Researcher: The target is a DUF4258 domain-containing protein from the DPANN group: MDLEKLKKRLSAYKKEDIIFTTHTKIRALARNMNLEEVRNNIINPEKLVFYREQKAENVDEEKYECYFAYSENHCHEYVLVLNRKIIIVTIIDINRNWQKIIQGLKK

The starting antibody Fv is: VH: QVQLVQSGAEVKKPGASVKVSCKASGYISFSVFMHWVRQAPGQGLEWVGWIHFNAGSSFYAQKFRGRVTMTRDTSISTAYMELSRLRSDDTAVYYCARRELDDNNNEQVYWGRGTLVTVSS VL: QAVLTQPPSVSGAPGQRVTISCTGSSSNIDGGFEVHWYQQLPGTAPKLLIYGDDERASGVPDRFSGSKSGTSASLAITGLQAEDEADYYCQSHDSSTYEDVFGGGTQLTVL

Computed backbone of the complex, before any changes:
Amino acid sequence: MDLEKLKKRLSAYKKEDIIFTTHTKIRALARNMNLEEVRNNIINPEKLVFYREQKAENVDEEKYECYFAYSENHCHEYVLVLNRKIIIVTIIDINRNWQKIIQGLKK
Amino acid sequence: QVQLVQSGAEVKKPGASVKVSCKASGYISFSVFMHWVRQAPGQGLEWVGWIHFNAGSSFYAQKFRGRVTMTRDTSISTAYMELSRLRSDDTAVYYCARRELDDNNNEQVYWGRGTLVTVSS
Amino acid sequence: QAVLTQPPSVSGAPGQRVTISCTGSSSNIDGGFEVHWYQQLPGTAPKLLIYGDDERASGVPDRFSGSKSGTSASLAITGLQAEDEADYYCQSHDSSTYEDVFGGGTQLTVL
Repeated sequence: MDLEKLKKRLSAYKKEDIIFTTHTKIRALARNMNLEEVRNNIINPEKLVFYREQKAENVDEEKYECYFAYSENHCHEYVLVLNRKIIIVTIIDINRNWQKIIQGLKK
Repeated sequence: QVQLVQSGAEVKKPGASVKVSCKASGYISFSVFMHWVRQAPGQGLEWVGWIHFNAGSSFYAQKFRGRVTMTRDTSISTAYMELSRLRSDDTAVYYCARRELDDNNNEQVYWGRGTLVTVSS
Repeated sequence: QAVLTQPPSVSGAPGQRVTISCTGSSSNIDGGFEVHWYQQLPGTAPKLLIYGDDERASGVPDRFSGSKSGTSASLAITGLQAEDEADYYCQSHDSSTYEDVFGGGTQLTVL
């Protein structure tokens, strides 16, 4: 229910609403991650399988640690700050059994 | 023991659709991915896609995008695969496979017995 | 055409050792993605043998082992038995397509 609510919120944004910080853009390119693919995953979030809310710095913002699955051993982790736009503050390409991480977080 | 019970064999004409079900027993943890894999007669295994059971999120092989839909009903622990615009080369046994982590973080894979879908004019 | 290449068949006598290769590319096996192995006995669904490159699934005898190096993975079966006669498939993930992929399968015959 709460995951479906987040998916619905994300899909209401457009590609131009997705903002990379200079830092995250450099990290993504260094990891050979496709920025357009990242934008598409966020606004078409059919691969989102888990999220955890984090404390946002501003009261009018929401911050989510999101996991977009390609397989049990491959996912993208993005930390998103939602307001009028979505700012991506973290990008990680996880090439191992990431579900072990999620099981630890749920405990 | 985890068991997967699939729906019975189907005979379809070209252009029709088929919906195969896969009912899981027992507790369905967050780690459960339900995969669909098909095997044409005398051929190897072909991955169709997955649905994450708890999240409802899905991903399909390119070959099937636009023709396949994977869904689930959490209240009856059942996953579904619907394939539309069937053609004769879709004749295959369709397996569901449940992939998960157990409590010790060991990987487990359980397979249904398969559902034969025959597409013939 | 399989993304992961396996020999179509291998054979061995009882008690012998056989290996089955699974060759991929830098976008799958050499890209750090784990290799899994399945056994399919005639007329049955597949069954997990090896996961995570080299971890035996529950109930799998220790005469089955897996390994990975570079773009290749290998399933080894020692002490070959008649009941090992089956089809064997490797599986991995491909980062260029984002799909799970199976090898073409290997038919093992026990002579």

Modeller: All structures and outcomes here are computed, and none is measured.

Researcher: Numbering each chain sequentially, with HC for the binder's heavy chain and LC for its light chain, what do HC A55M and HC F59D do?

Modeller: Predicted binding is far weaker, so the start remains the baseline. In CDR-H2, HC A55 rests against target V49 and HC F59 against target K47. The variant has no reliable pose, so its contacts are unknown. Methionine may crowd a small space, and aspartate replaces a broad nonpolar surface with a charge.

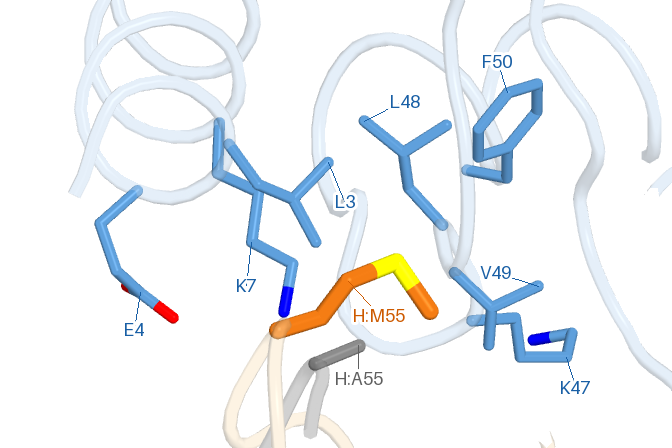
HC A55M overlaid on the earlier pose near target L3, K7 and V49, with the old side chain gray, the new one orange and target residues blue. These views use one predicted model apiece and draw its polar contacts as dashes; the text follows the consensus of the predictions, so the two can differ.

Researcher: What about HC S29P with HC W50M?

Modeller: The calculation favors this design, which becomes the baseline. HC S29 in CDR-H1 has no steady contact, while proline grazes target Q103. In CDR-H2, methionine lies against target S71, giving up tryptophan's contacts with target A69 and Y70, including a backbone hydrogen bond. Among other changes, HC S31 gains a hydrogen bond to target Q99. A stiffer loop or a slimmer side chain could be helping.

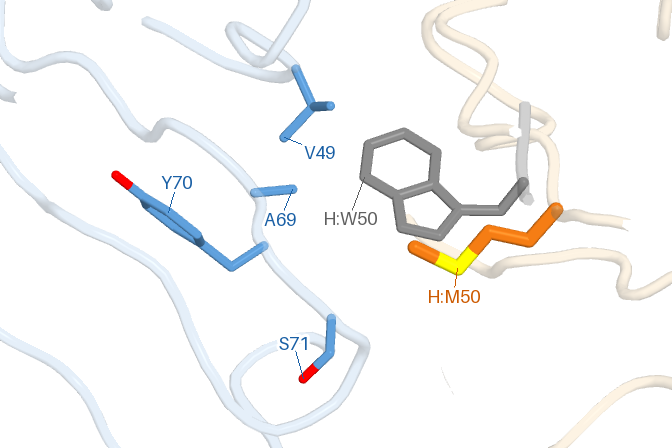
HC W50M beside target A69, Y70 and S71.

Researcher: How do HC S57T and HC R99Y fare?

Modeller: The design is far inferior by the score and is dropped. In the baseline, HC S57 lightly touches target K7, E46, L48 and V49, and HC R99 in CDR-H3 forms a salt bridge with target E72. Tyrosine cannot supply that charge, a possible cause, but the variant cannot be placed with confidence.

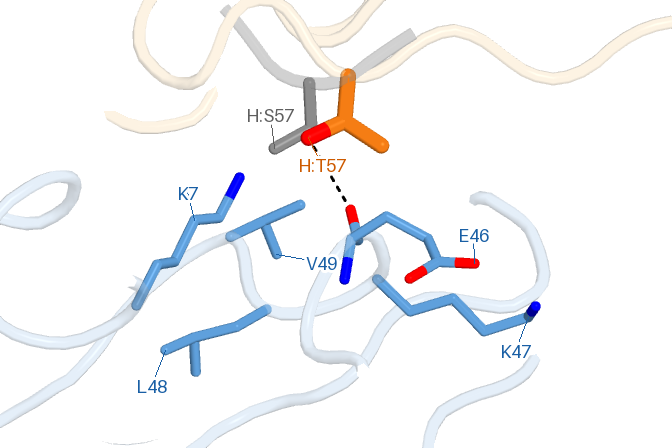
HC S57T near target K7, E46, L48 and V49.

Researcher: And HC S31G with HC A55V?

Modeller: Predicted binding is weaker, and the baseline stays. HC S31 hydrogen-bonds to target Q99 and, through its backbone, to target Q103, whereas glycine only brushes target Q99 and I102. HC V55 meets target L3 instead of V49. Some contacts appear elsewhere, but they seem not to make up for those lost.

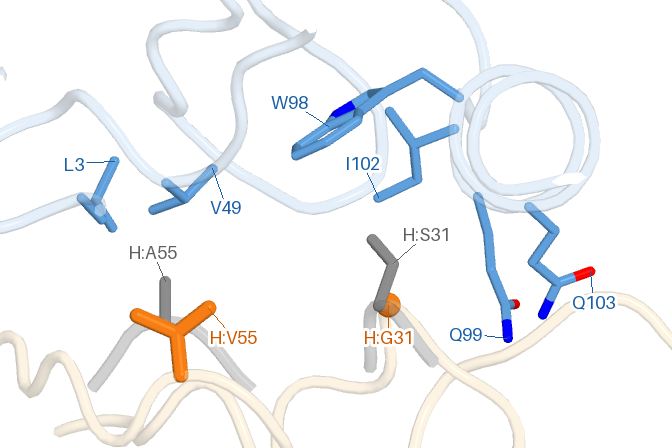
HC S31G and HC A55V with target L3, V49, Q99, I102 and Q103.

Researcher: What happens with HC H52F and LC F33Y?

Modeller: The calculation strongly disfavors them, so neither is kept. HC H52 sits against target V49, while LC F33 in CDR-L1 has no stable partner. Phenylalanine is larger than histidine and lacks its polar nitrogens, but without a dependable pose the contacts cannot explain the result.

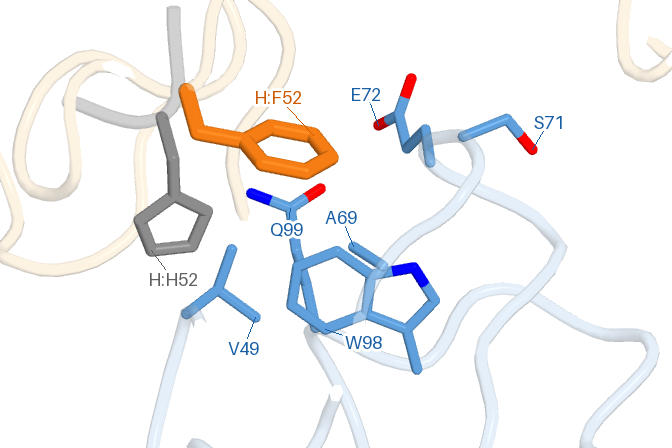
HC H52F near target V49, A69 and W98.

Researcher: Suppose the substitutions are HC F33Y and LC F33L.

Modeller: Predicted binding is much weaker, leaving the baseline unchanged. HC F33 nestles among target E72, W98 and Q99, where an added hydroxyl might not fit. That is an inference, since no trustworthy pose emerges and LC F33, though it lacks steady contacts, changes too.

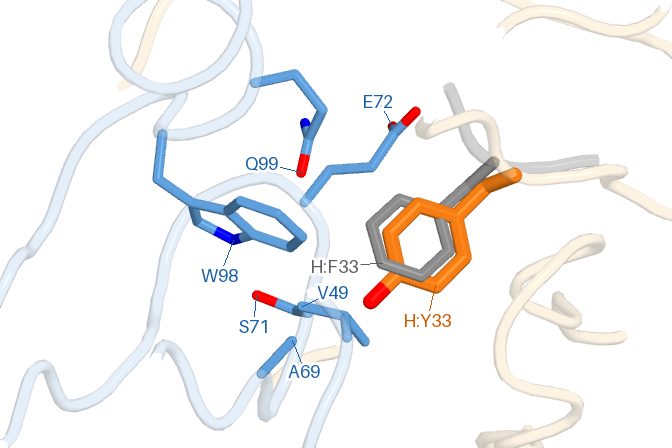
HC F33Y among target E72, W98 and Q99.

Researcher: How about HC F30E with LC F33N?

Modeller: This design is far superior by the score and becomes the baseline. HC F30 touches target F50, I102 and K106, and glutamate keeps only the first. LC N33 skims target N73, where the phenylalanine has no lasting contact. HC S31 also gains contact with target F50, and LC Y98 a hydrogen bond to target H74. An acid may suit the neighbourhood of target K106, and removing either ring may let the loops settle, but neither substitution is isolated.

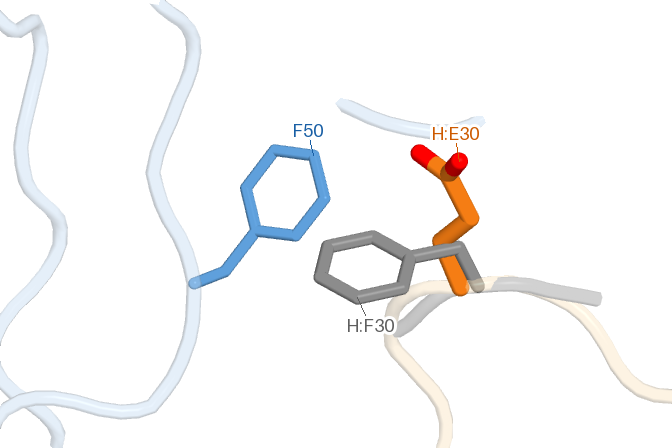
HC F30E beside target F50, with the old binder overlaid on the new pose.

Researcher: What do HC A55G and LC Y51L give?

Modeller: Much weaker predicted binding, so both are discarded. Glycine loses alanine's contact with target V49, although its backbone hydrogen-bonds to target K7. LC position 51, in the framework, makes no steady contact either way. The pose shifts, and HC S31 loses its hydrogen bonds to target Q99 and Q103. Alanine's methyl may help seat the binder, or the framework substitution may act indirectly.

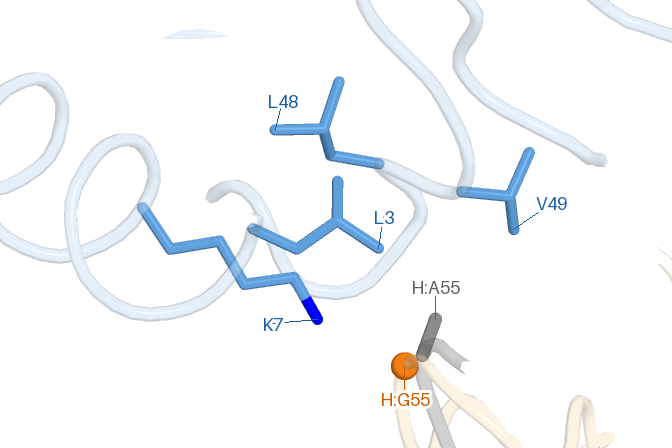
HC A55G near target L3, K7, L48 and V49.

Researcher: And HC H35Y together with HC E107I?

Modeller: They are heavily disfavored by the calculation and are not kept. HC H35 hydrogen-bonds to target E72, and HC E107 in CDR-H3 forms a salt bridge with target K100. The variant's placement is uncertain, but isoleucine cannot pair with a charge, and tyrosine may be too long to reproduce histidine's bond.

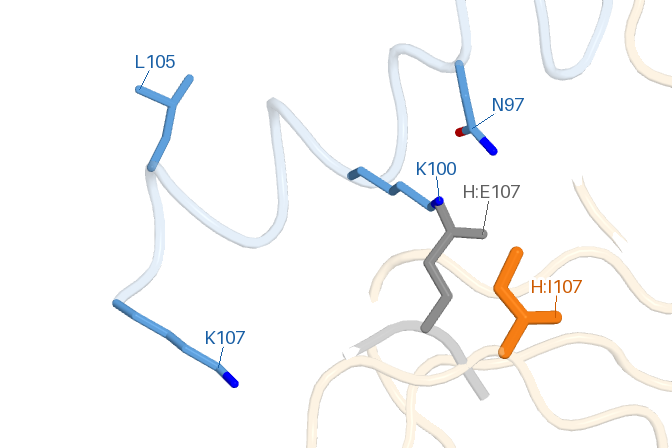
HC E107I near target N97 and K100.

Researcher: Where do HC E30T and HC M50H rank?

Modeller: They are far inferior by the score, so the baseline holds. Threonine loses glutamate's contact with target F50. HC M50 lies against target S71 and E72, while histidine keeps the former and hydrogen-bonds to the backbone of target Y70. The binder shifts, however, and HC S31 loses its bonds to target Q99 and Q103, which may outweigh the new one.

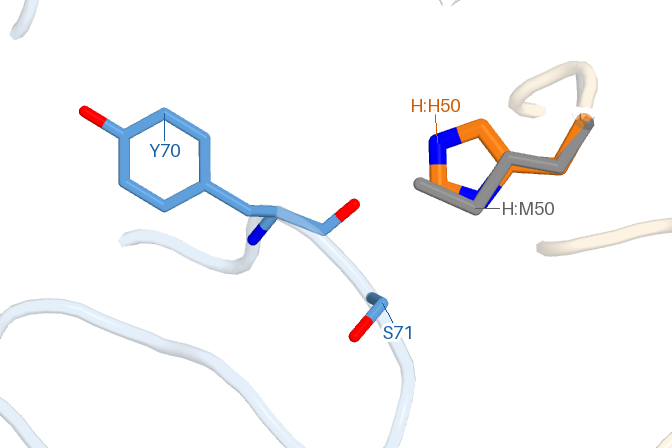
HC M50H beside target Y70 and S71, with the old binder overlaid on the new pose.

Researcher: What if HC S57T is paired with LC D30G?

Modeller: Predicted binding is stronger, and both enter the baseline. Threonine keeps serine's hydrogen bond to the backbone of target E46, and LC position 30 has no steady contact before or after, so the contacts do not explain the gain. The result hints that HC R99Y is the harmful partner in the earlier pairing with HC S57T, although the baselines differ.

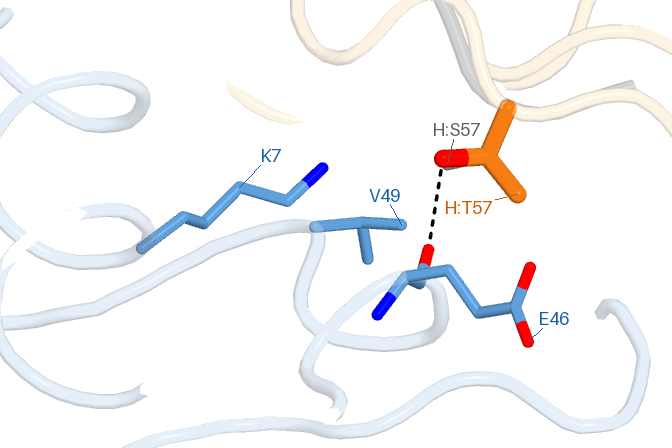
HC S57T with target K7, E46 and V49.

Researcher: How do HC M50V and HC F59L compare?

Modeller: The calculation disfavors them by a wide margin, and neither carries forward. Valine only just reaches target S71, where methionine covers target S71 and E72. Leucine loses phenylalanine's contacts with target A69 and Y70, and the binder adopts a different pose. Being hydrophobic seems insufficient here without the reach and shape.

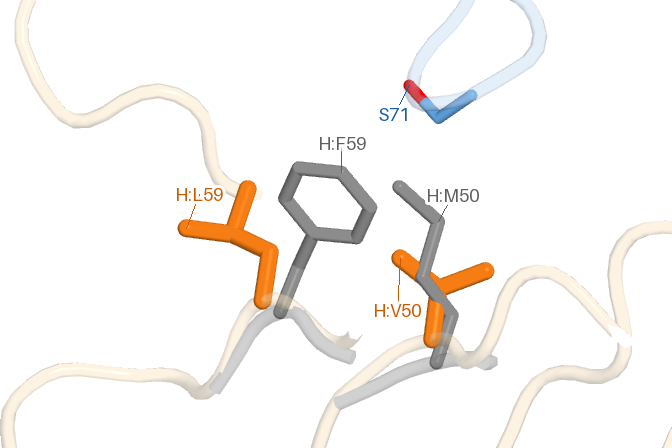
HC M50V and HC F59L with target S71, the old binder overlaid on the new pose.

Researcher: What follows from HC P29L and HC R99N?

Modeller: Predicted binding is far weaker, so the baseline stands. HC P29 makes only glancing contact with target Q103, as HC R99 does with target E72 and N97. These light contacts hardly explain the loss, and the variant has no credible pose. Proline's rigidity or arginine's charge may matter.

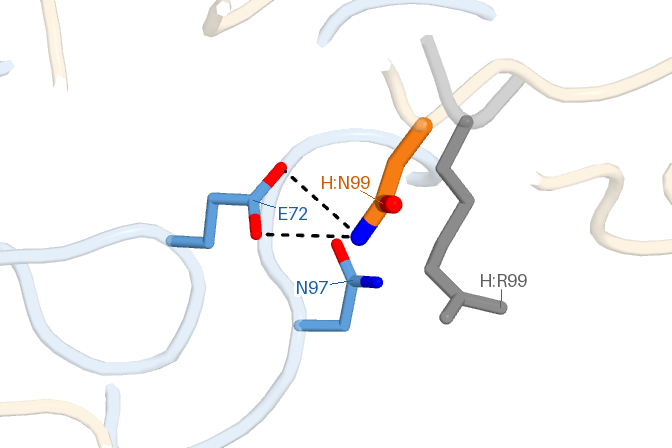
HC R99N near target E72 and N97.

Researcher: And HC R99V with HC E107R?

Modeller: By the score this design is far inferior, and it is set aside. HC V99 still grazes target E72. HC R107 forms a salt bridge with target E72, replacing glutamate's bridge with target K100. HC S31 also loses contact with target F50 and I102. Relocating the positive charge apparently cannot replace the original arrangement.

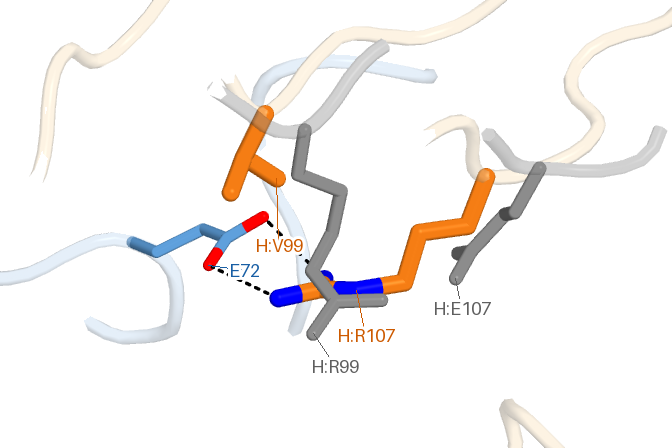
HC R99V and HC E107R near target E72, with the old binder overlaid on the new pose.

Researcher: What about HC S31F and LC Y98R?

Modeller: The pair is strongly disfavored by the calculation and is not retained. Phenylalanine touches target F50, I102 and K106 but lacks serine's hydrogen bonds to target Q99 and Q103. In CDR-L3, arginine keeps contact with target Y70 and gains a salt bridge with target E37, but loses tyrosine's bond to target H74. Neighbouring backbone bonds from HC V32 and HC L101 also disappear, suggesting that the polar network matters more than the added contacts.

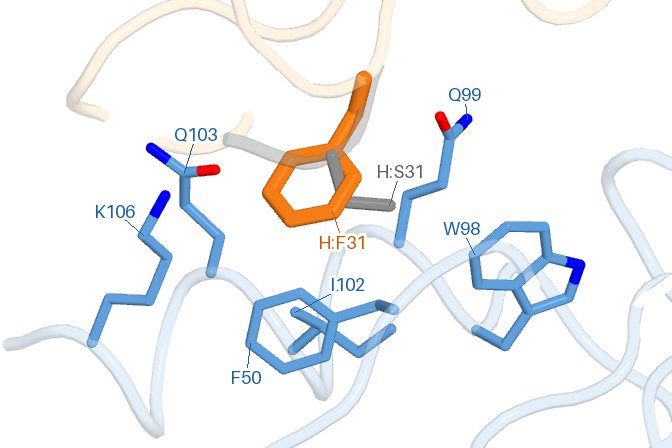
HC S31F among target F50, Q99, I102, Q103 and K106.

Researcher: Which design ranks highest overall?

Modeller: The one carrying HC S29P, F30E, W50M and S57T with LC D30G and F33N. Its predicted binding is far stronger than the start's, and its modelled interface is confident. Its sequence is: VH: QVQLVQSGAEVKKPGASVKVSCKASGYIPESVFMHWVRQAPGQGLEWVGMIHFNAGTSFYAQKFRGRVTMTRDTSISTAYMELSRLRSDDTAVYYCARRELDDNNNEQVYWGRGTLVTVSS VL: QAVLTQPPSVSGAPGQRVTISCTGSSSNIGGGNEVHWYQQLPGTAPKLLIYGDDERASGVPDRFSGSKSGTSASLAITGLQAEDEADYYCQSHDSSTYEDVFGGGTQLTVL

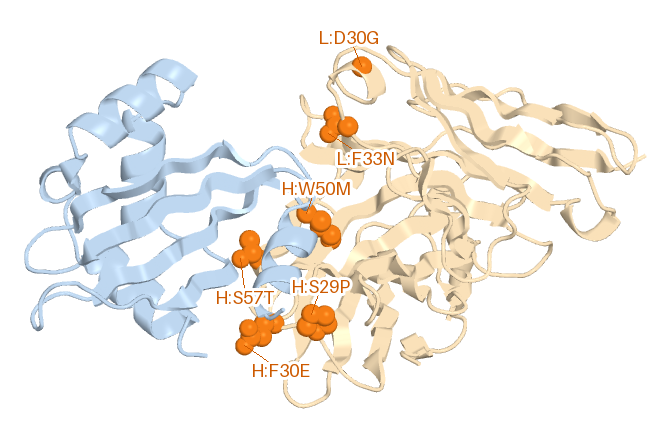
The final complex, with the target pale blue, the binder pale orange and side chains that differ from the start as orange spheres.

Researcher: What does this target want from a binder?

Modeller: Along the target's helix, the predictions favor a small hydrogen-bonding residue, HC S31, at target Q99 and Q103, and an aromatic ring, HC F33, against target W98. They favor acids facing the lysines: in the final model HC E30 pairs with target K106, and HC E107 and LC E34 with target K100.

Along the strands and adjoining loops, they favor HC A55 and HC H52 at target V49, HC T57 bonding to the backbone of target E46, aromatic HC F59 on target A69 and Y70, and flexible HC M50 on target S71 and E72. They also retain polar HC H35 and basic HC R99 by target E72, and the hydrogen bond from LC Y98 to target H74.

They disfavor designs that resize HC S31 or HC A55, trim HC M50 and HC F59, or replace HC R99 or HC E107, even when a new salt bridge forms. Because the substitutions come in pairs, each preference at a single position remains an inference.